Q: The target is a DUF4157 domain-containing protein from Chitinophagaceae: MLPPQVIVVENAWLAKIAALKMGSQRVAMVVGRRIYLWGVNKADFLQQPAWVKHELAHVAQYQRYGVVKFLILYVFEWIKNGYYNNRFEVEARAAEQVP

The starting binder is a nanobody, numbered sequentially along its chain: QVQLVESGGGLVQAGGSLRLSCAASGFIFDRISVHWYRQAPGKEREWVAAISPGDGRTHYADSVKGRFTISRDNAKNTVYLQMNSLKPEDTAVYYCNVRQPGFFLATASYWGQGTQVTVSA

Folding the sequences together gives this model.
């Protein structure tokens, strides 16, 4: 179940670009309160609660900082700590672990 | 290329045990959480268990706590699900699932093909 302000966009070109970059067929990507999907429909995405929780953590991060500020902070974390140890990705992965 | 392959399913009598394996290749294995899901005919897919990277913390659905144990072998890039005290209601196709992080706030989801577990009364 999603918070009411969150919008899922299926067949999103933005997520398709990410899928191509990652070499993957099933991708979710968050911008603001929108979760963009490629290769996976909304119903299937919602049946993967760990994946949903990961993306909702990113929605919450956007909400906390605003879109522009969050993206700037995210990039600095990426430069400083790399993708995996980016504190925003660490937080999102921690959210997956709670059933 | 990444790949997840489940094995170890089969037919077992109630009260019996099975060990499922999920071999993960093409991932940085010590950086992924591995999840087990199951889906019985006519039912929605159900989360079963997870094991975290690093500290190896485990989490279980209430329906399997005390009966199932998830573990990992980093040398073999494999996650195991030890299923004890099996019940007919555990009958399902069991899937392992991993998300690959890797591009700017994007994640990918990967599933194995599944392995059938059938528990007879």
């Amino acid at each position: 179940m999603l918070p009411p302000q969150v919008i899922v966009v299926e067949n999103a070109w933005l997520a398709k670009i990410a899928a191509l970059k990652m070499g993957s067929q099933r991708v979710a990507m968050v911008v603001g309160r929108r979760i963009y999907l490629w290769g996976v429909n909304k119903a299937d995405f919602l049946q993967q609660p760990a994946w949903v929780k990961h993306e909702l953590a990113h929605v919450a991060q956007y909400q906390r900082y605003g879109v522009v500020k969050f993206l700037i902070l995210y990039v600095f974390e990426w430069i400083k700590n790399g993708y995996y140890n980016n504190r925003f990705e660490v937080e999102a992965r921690a959210a997956e672990q709670v059933p | 290329q990444v790949q997840l392959v489940e094995s170890g399913g089969g037919l077992v009598q109630a009260g019996g045990s099975l060990r499922l394996s999920c071999a993960a290749s093409g991932f940085i294995f010590d950086r992924i959480s591995v999840h087990w899901y199951r889906q019985a005919p006519g039912k929605e897919r159900e989360w079963v268990a997870a094991i975290s990277p690093g500290d190896g913390r485990t989490h279980y659905a209430d329906s399997v706590k005390g009966r199932f144990t998830i573990s990992r072998d980093n040398a073999k890039n494999t996650v195991y699900l030890q299923m004890n005290s099996l019940k007919p209601e555990d009958t399902a196709v069991y899937y392992c699932n991993v998300r690959q992080p890797g591009f700017f706030l994007a994640t990918a989801s990967y599933w194995g093909q599944g392995t059938q577990v059938t528990v007879s009364a």

A: Every structure and binding effect here is computed, not measured.

Q: The first candidate is S109M, in the binder's CDR3. The serine pairs backbones with target R26, hydrogen-bonds to Q48 and rests against W51. How does its predicted affinity compare with the starting design's?

A: It outperforms the start and becomes the incumbent. Methionine gives up the Q48 bond but keeps a backbone bond to R26 and lies against target A50, W51 and H54. A longer nonpolar side chain probably covers this patch better.

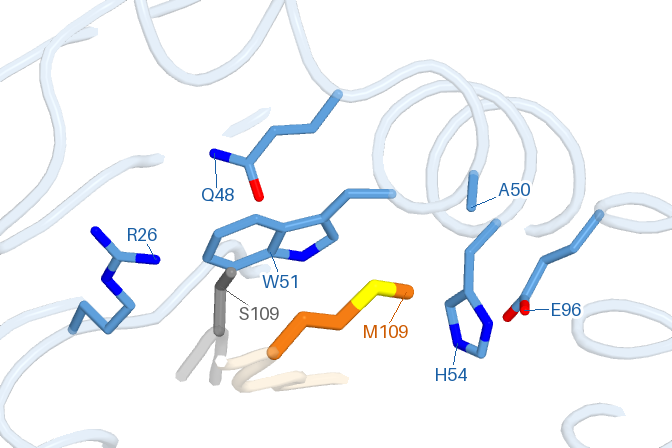
S109M near target R26, Q48, W51 and H54, with the old side chain gray, the new one orange and target residues blue. Each close-up shows one of several predicted models, with close polar atoms joined by dashes; the text follows the consensus of the predictions, so the two can differ.

Q: In CDR3, R99 forms a salt bridge with target E96. Does R99L make a weaker binder?

A: Stronger, in fact, by prediction, so it carries forward. Leucine contacts target A50, W51 and E96, while binder S33 picks up a hydrogen bond to E96. Nonpolar packing seems worth more here than the charge pair.

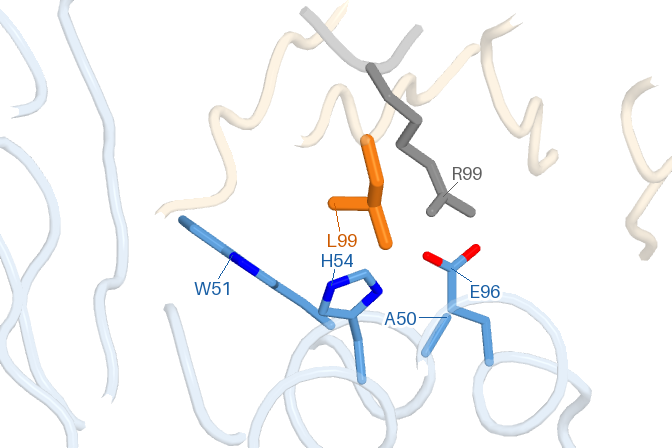
R99L beside target A50, W51, H54 and E96.

Q: Next come L99F, G102F and Y110P, all in CDR3. L99 has the contacts just described, G102 grazes target M22 and Y83, and Y110 hydrogen-bonds to S24. Gain, loss or neutral?

A: A large predicted loss, and the incumbent stays. The complex cannot be modelled with confidence, so contacts offer no explanation. Added bulk or a stiffened backbone might disrupt the loop, but no mutation can be singled out.

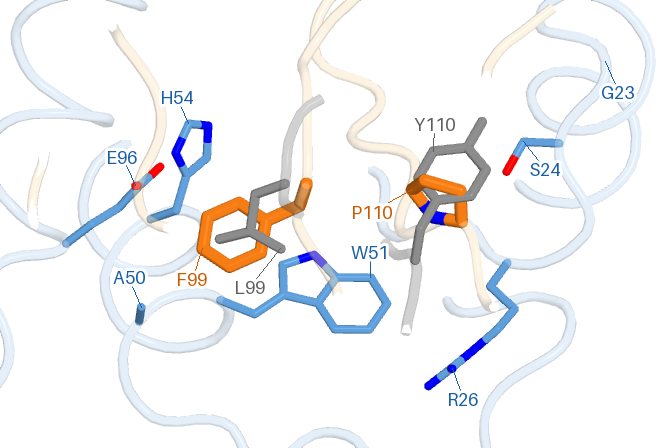
L99F and Y110P with target S24, R26, W51 and E96.

Q: L99T with T107Q replaces that leucine and a CDR3 threonine that pairs backbones with target A28 and hydrogen-bonds to H54 and E55. Is binding gained or reduced?

A: Sharply reduced in the prediction, so both are dropped. T99 makes no lasting contact. Q107 keeps target A28 and H54 but trades E55 for Y83. Lost packing, the lost polar bond or both could be responsible.

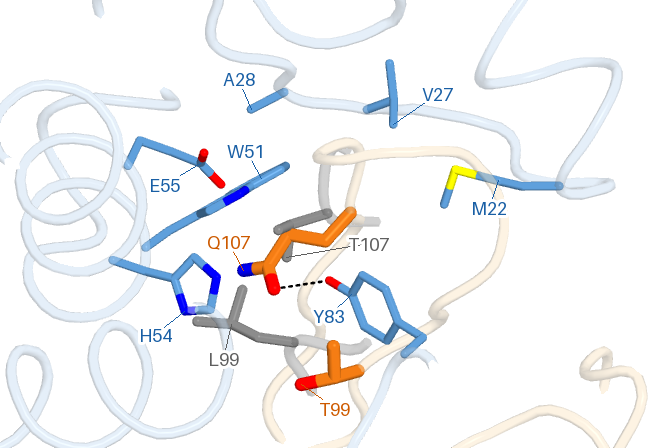
T107Q and L99T near target A28, W51, H54, E55 and Y83.

Q: P101, in CDR3, leans on target R93. Does P101A retain, exceed or fall short of the incumbent's binding?

A: It is predicted to retain it, and the incumbent stands. Alanine touches target Y83 instead, suggesting that the proline ring is dispensable.

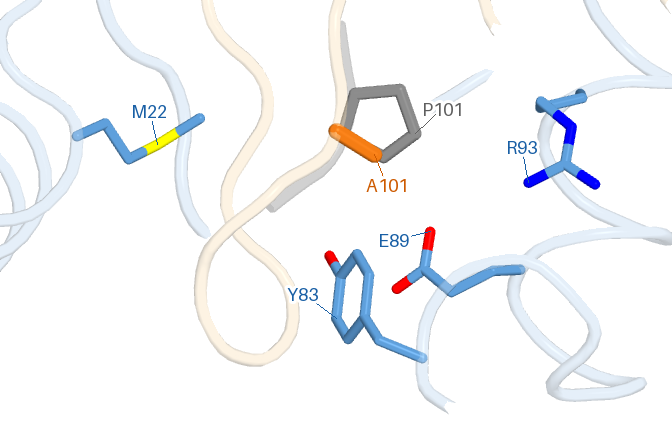
P101A with target Y83, E89 and R93.

Q: S52, in CDR2, only brushes target Q97. Quick check on S52N: gain, loss or wash?

A: A predicted wash, so it is not kept. Asparagine finds no stable partner, and this position probably contributes little.

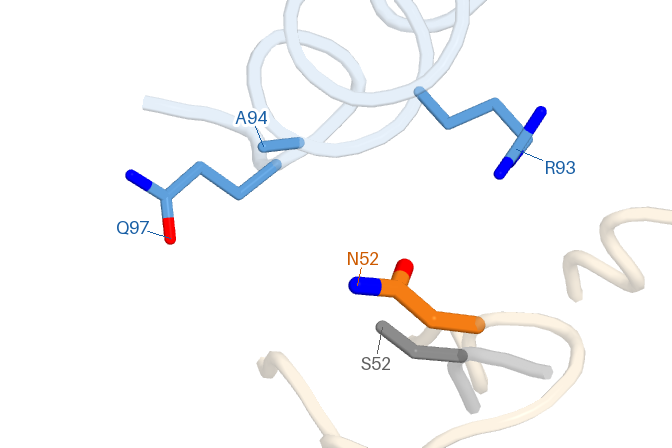
S52N near target R93, A94 and Q97.

Q: Now N97L, L99F and L105F, in CDR3. N97 hydrogen-bonds to target Q48, and L99 sits on A50, W51 and E96. L105 nestles among target H58, Y62, F70 and Y74, its backbone bonding to V30 and Y74. How does this candidate compare?

A: It falls far short in predicted affinity and is discarded. L97 cannot make the Q48 bond, and F99 keeps A50 and W51 but leaves E96. F105 shifts toward target M29, V31 and L71, losing both backbone bonds. The rings may fit poorly, though the three effects cannot be separated.

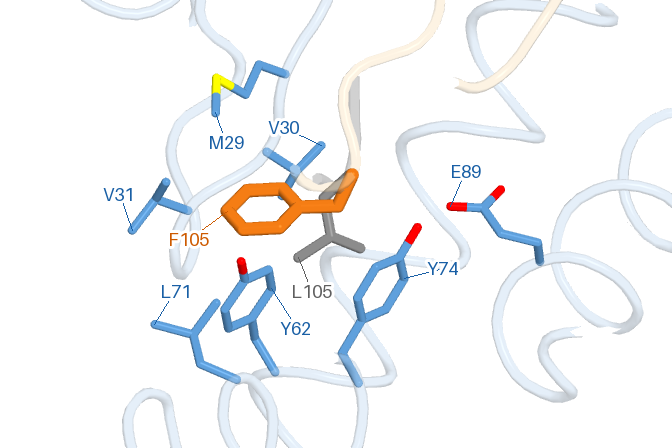
L105F among target M29, V30, V31, Y62, L71 and Y74.

Q: S33 in CDR1 hydrogen-bonds to target E96, P53 in CDR2 touches Y84, and F103 in CDR3 lies on A18, K21 and M22. Do S33G, P53L and F103Y together weaken binding?

A: The prediction is about equivalent, and none is adopted. G33 and L53 lose steady contact, while Y103 covers the same patch as phenylalanine. New contacts elsewhere, including binder R31 with target R93, may compensate.

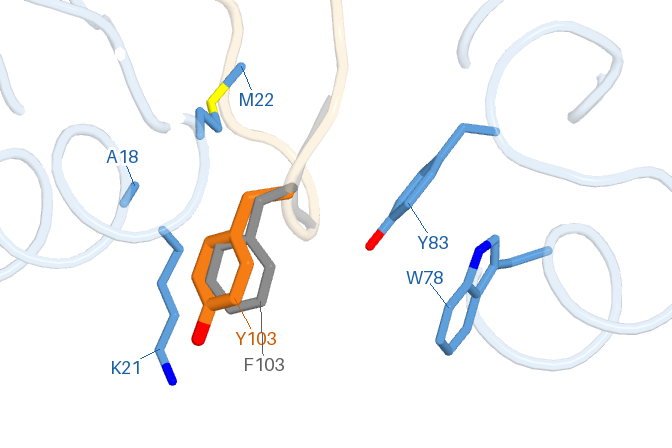
F103Y beside target A18, K21 and M22.

Q: P53D is paired with F104L. P53 touches target Y84, and F104, in CDR3, contacts M29, L71, Y74 and W78. Gain, loss or neutral?

A: A predicted gain, and both join the incumbent. D53 hydrogen-bonds to target Y84 and forms a salt bridge with R93. L104 keeps Y74 and W78 and adds a backbone bond to Y83. The binder's framework also gains contacts with target Q47 and P49. The charge pair is a plausible contributor, but neither mutation appears alone.

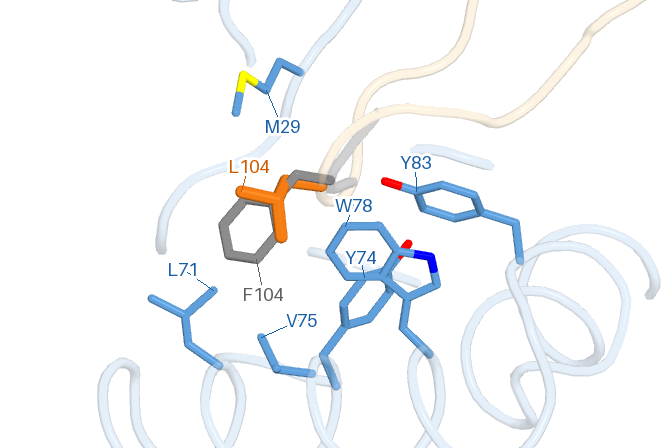
F104L with target M29, L71, Y74, W78 and Y83.

Q: A108, in CDR3, lightly touches target M22, S24, R26 and V27. Is binding gained or reduced with A108D?

A: Greatly reduced, by prediction, so alanine stays. Aspartate gains a hydrogen bond to target S24, but binder F103 loses target A18, and the framework loses contacts with Q47 and P49. A charge may be costly to bury in this tight, partly nonpolar spot.

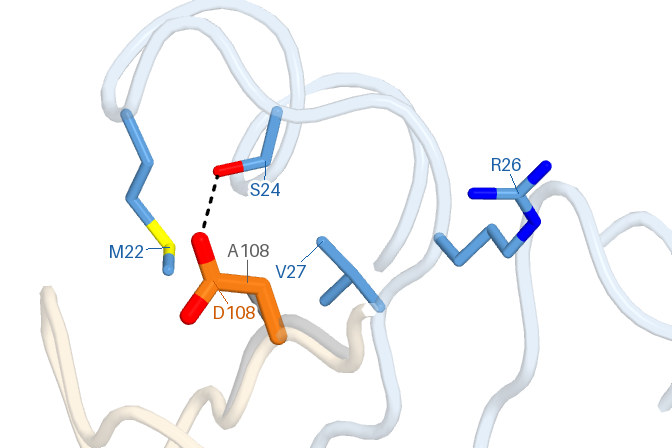
A108D near target M22, S24, R26 and V27.

Q: Binder P101 now makes only glancing contact with target M22, H54 and E89. Does P101S retain, exceed or fall short of the incumbent?

A: It retains the predicted binding and is not adopted. Serine hydrogen-bonds to target H54 and E89 and touches Y83. Those bonds may merely replace bonds to water.

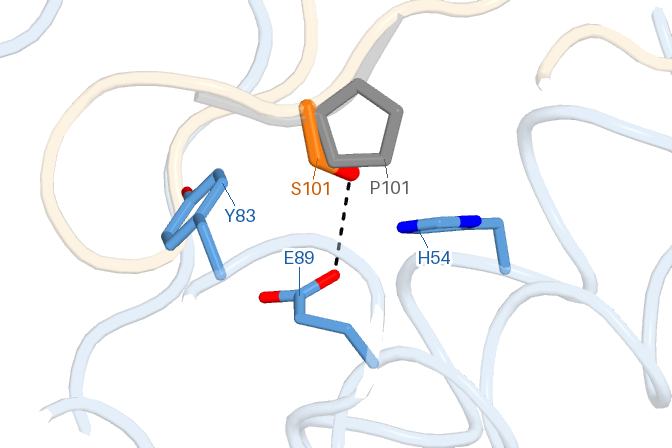
P101S with target H54, Y83 and E89.

Q: The next candidate combines S33N, P101S and L105G. Binder S33 now skims target E96 and Q97, P101 is as before, and L105 still sits among H58, Y62, F70 and Y74. Gain, loss or wash?

A: A predicted gain, so all three carry forward. N33 hydrogen-bonds to target E96 and the R93 backbone, and S101 to E89. G105 keeps the backbone bond to Y74 but loses the V30 pairing and all of leucine's packing. Since P101S alone is neutral, the benefit may come from asparagine's bonds, glycine's flexibility or the combination.

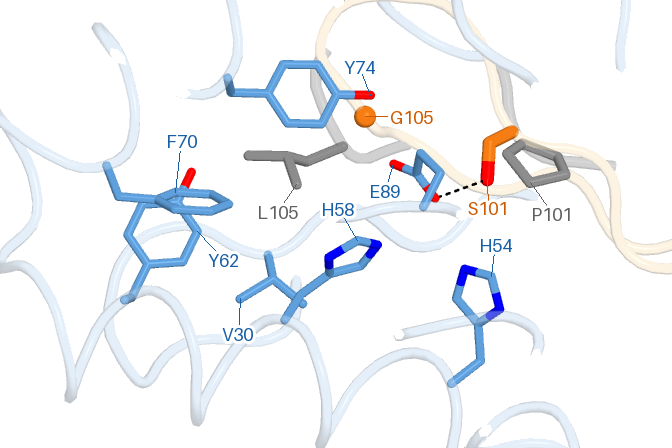
L105G and P101S near target H58, Y62, F70, Y74 and E89.

Q: Consider D30E, D53E and L99F. D30, in CDR1, grazes target Y84, D53 bonds to Y84 and R93, and L99 contacts W51 and E96. How does this compare with the incumbent?

A: It falls far short in the prediction and is set aside. E30 remains marginal, E53 keeps the salt bridge but loses the Y84 hydrogen bond, and F99 adds target A50. These modest shifts hardly explain the drop. Every candidate so far with F99 does badly, but always alongside other mutations.

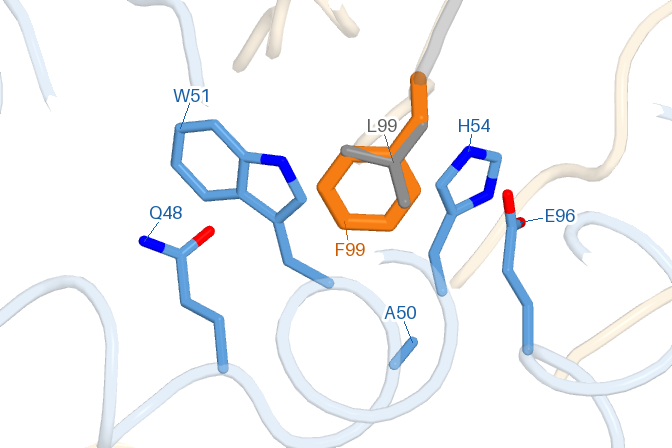
L99F beside target A50, W51, H54 and E96.

Q: Binder N33 bonds to target R93 and E96, while L104 touches M29 and bonds to Y83 through its backbone. Do N33D and L104F make a weaker binder?

A: Yes, much weaker by prediction, and neither is kept. D33 loses both bonds and puts a negative charge beside target E96. F104 keeps the Y83 bond but swaps M29 for V75. Repulsion is a likely factor, although phenylalanine may share the blame.

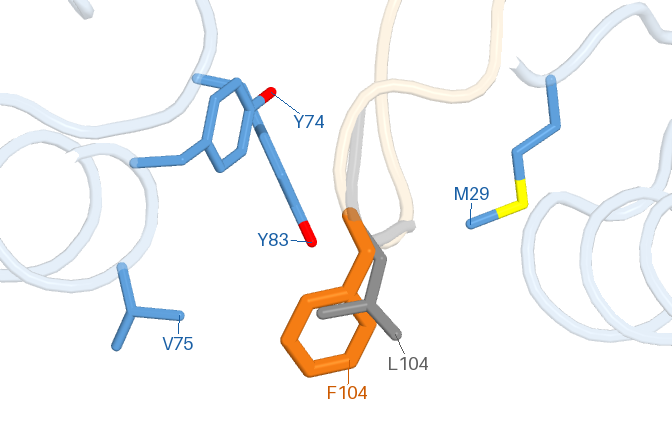
L104F with target M29, Y74, V75 and Y83.

Q: Binder M109 pairs backbones with target R26 and lies against R26 and W51. Is M109F a gain, a loss or neutral?

A: Neutral in the prediction, so methionine stays. Phenylalanine preserves the pairing and the packing and also reaches target Q48. Either large nonpolar side chain seems to serve.

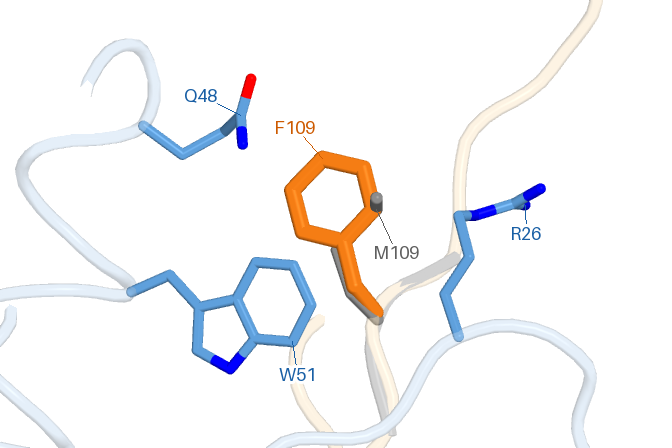
M109F beside target R26, Q48 and W51.

Q: Binder T107 still pairs with target A28 and hydrogen-bonds to H54 and E55. Is binding gained or reduced with T107L?

A: Predicted binding is reduced, and threonine stays. Leucine keeps the backbone pairing and presses against target W51, H54 and E55, but has no hydroxyl to offer. These polar partners probably need one, which would also fit the earlier result with glutamine.

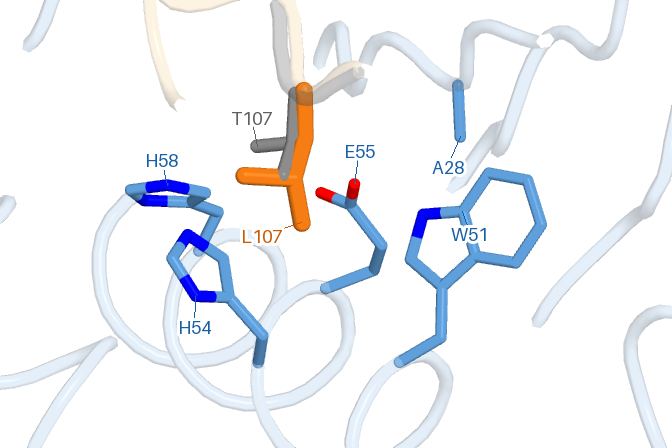
T107L among target A28, W51, H54 and E55.

Q: H59, in CDR2, rests on target Q97. Does H59F retain, exceed or fall short of the incumbent?

A: It is expected to retain the binding, and the incumbent is unchanged. Phenylalanine makes the same contact, so either ring appears adequate.

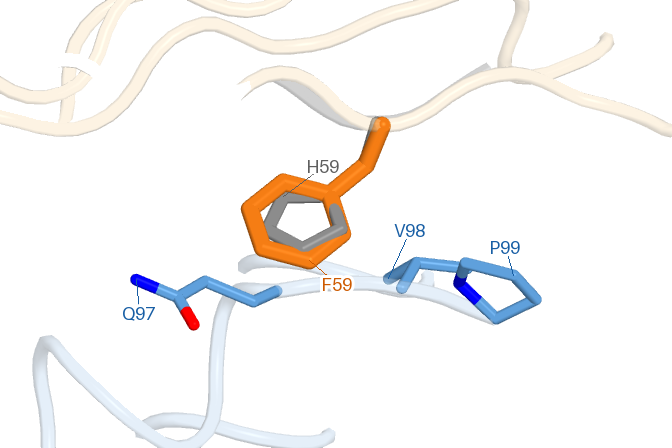
H59F near target Q97, V98 and P99.

Q: Binder N97 hydrogen-bonds to target Q48. Quick check on N97H: gain, loss or wash?

A: A predicted wash, and asparagine stays. Histidine makes the same bond, which probably explains the tie.

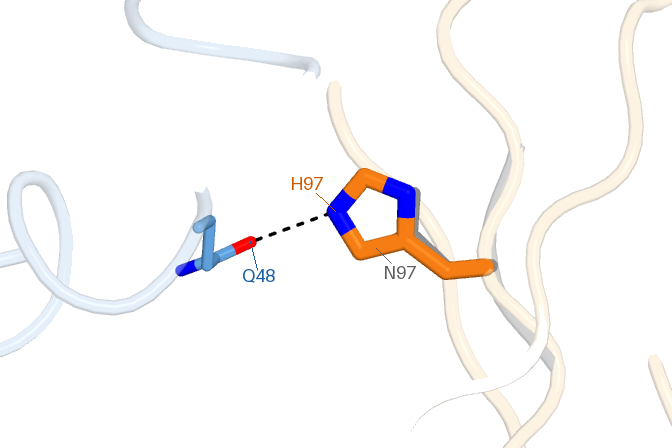
N97H beside target Q48.

Q: Binder L99 sits against target W51 and E96. How does L99P compare with the incumbent?

A: It falls far short in predicted affinity and is rejected. Proline touches E96 but loses W51, and binder Y110 loses its bond to target S24. Proline probably both removes packing and distorts the base of CDR3.

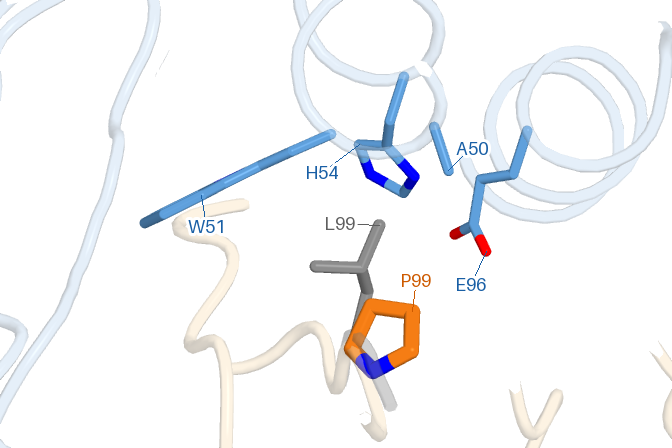
L99P with target A50, W51, H54 and E96.

Q: Which design is best overall?

A: The incumbent, carrying S33N, P53D, R99L, P101S, F104L, L105G and S109M. It is predicted to bind far better than the start, with a confidently modelled interface.

Its sequence is: QVQLVESGGGLVQAGGSLRLSCAASGFIFDRINVHWYRQAPGKEREWVAAISDGDGRTHYADSVKGRFTISRDNAKNTVYLQMNSLKPEDTAVYYCNVLQSGFLGATAMYWGQGTQVTVSA

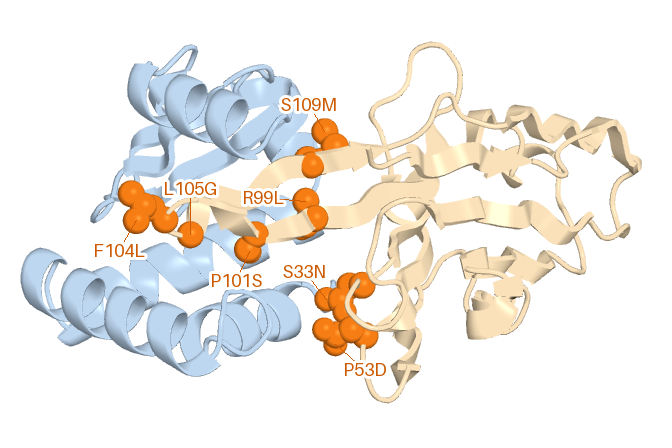
The final complex, with the target pale blue, the binder pale orange and side chains that differ from the start as orange spheres.

Q: What does this target want from a binder?

A: The predictions favor a CDR3 that pairs its backbone with the target strand at R26 and A28. Beside target W51, they favor leucine at binder 99 and methionine or phenylalanine at 109. Between these, threonine at 107 supplies a hydroxyl for target H54 and E55, and alanine suits 108. An aromatic ring at binder 103 covers target A18, K21 and M22, while the framework meets target Q47 to A50.

With less certainty, because they arrive in combinations, the predictions favor asparagine at binder 33 facing target E96, aspartate at 53 facing Y84 and R93, and leucine and glycine at 104 and 105. Binder positions 52, 59, 97 and 101 tolerate the modest single swaps tried.

The predictions disfavor proline at binder 99, leucine at 107 and aspartate at 108. On evidence from combined mutations only, they also argue against phenylalanine or threonine at 99 and a negative charge at 33, next to target E96.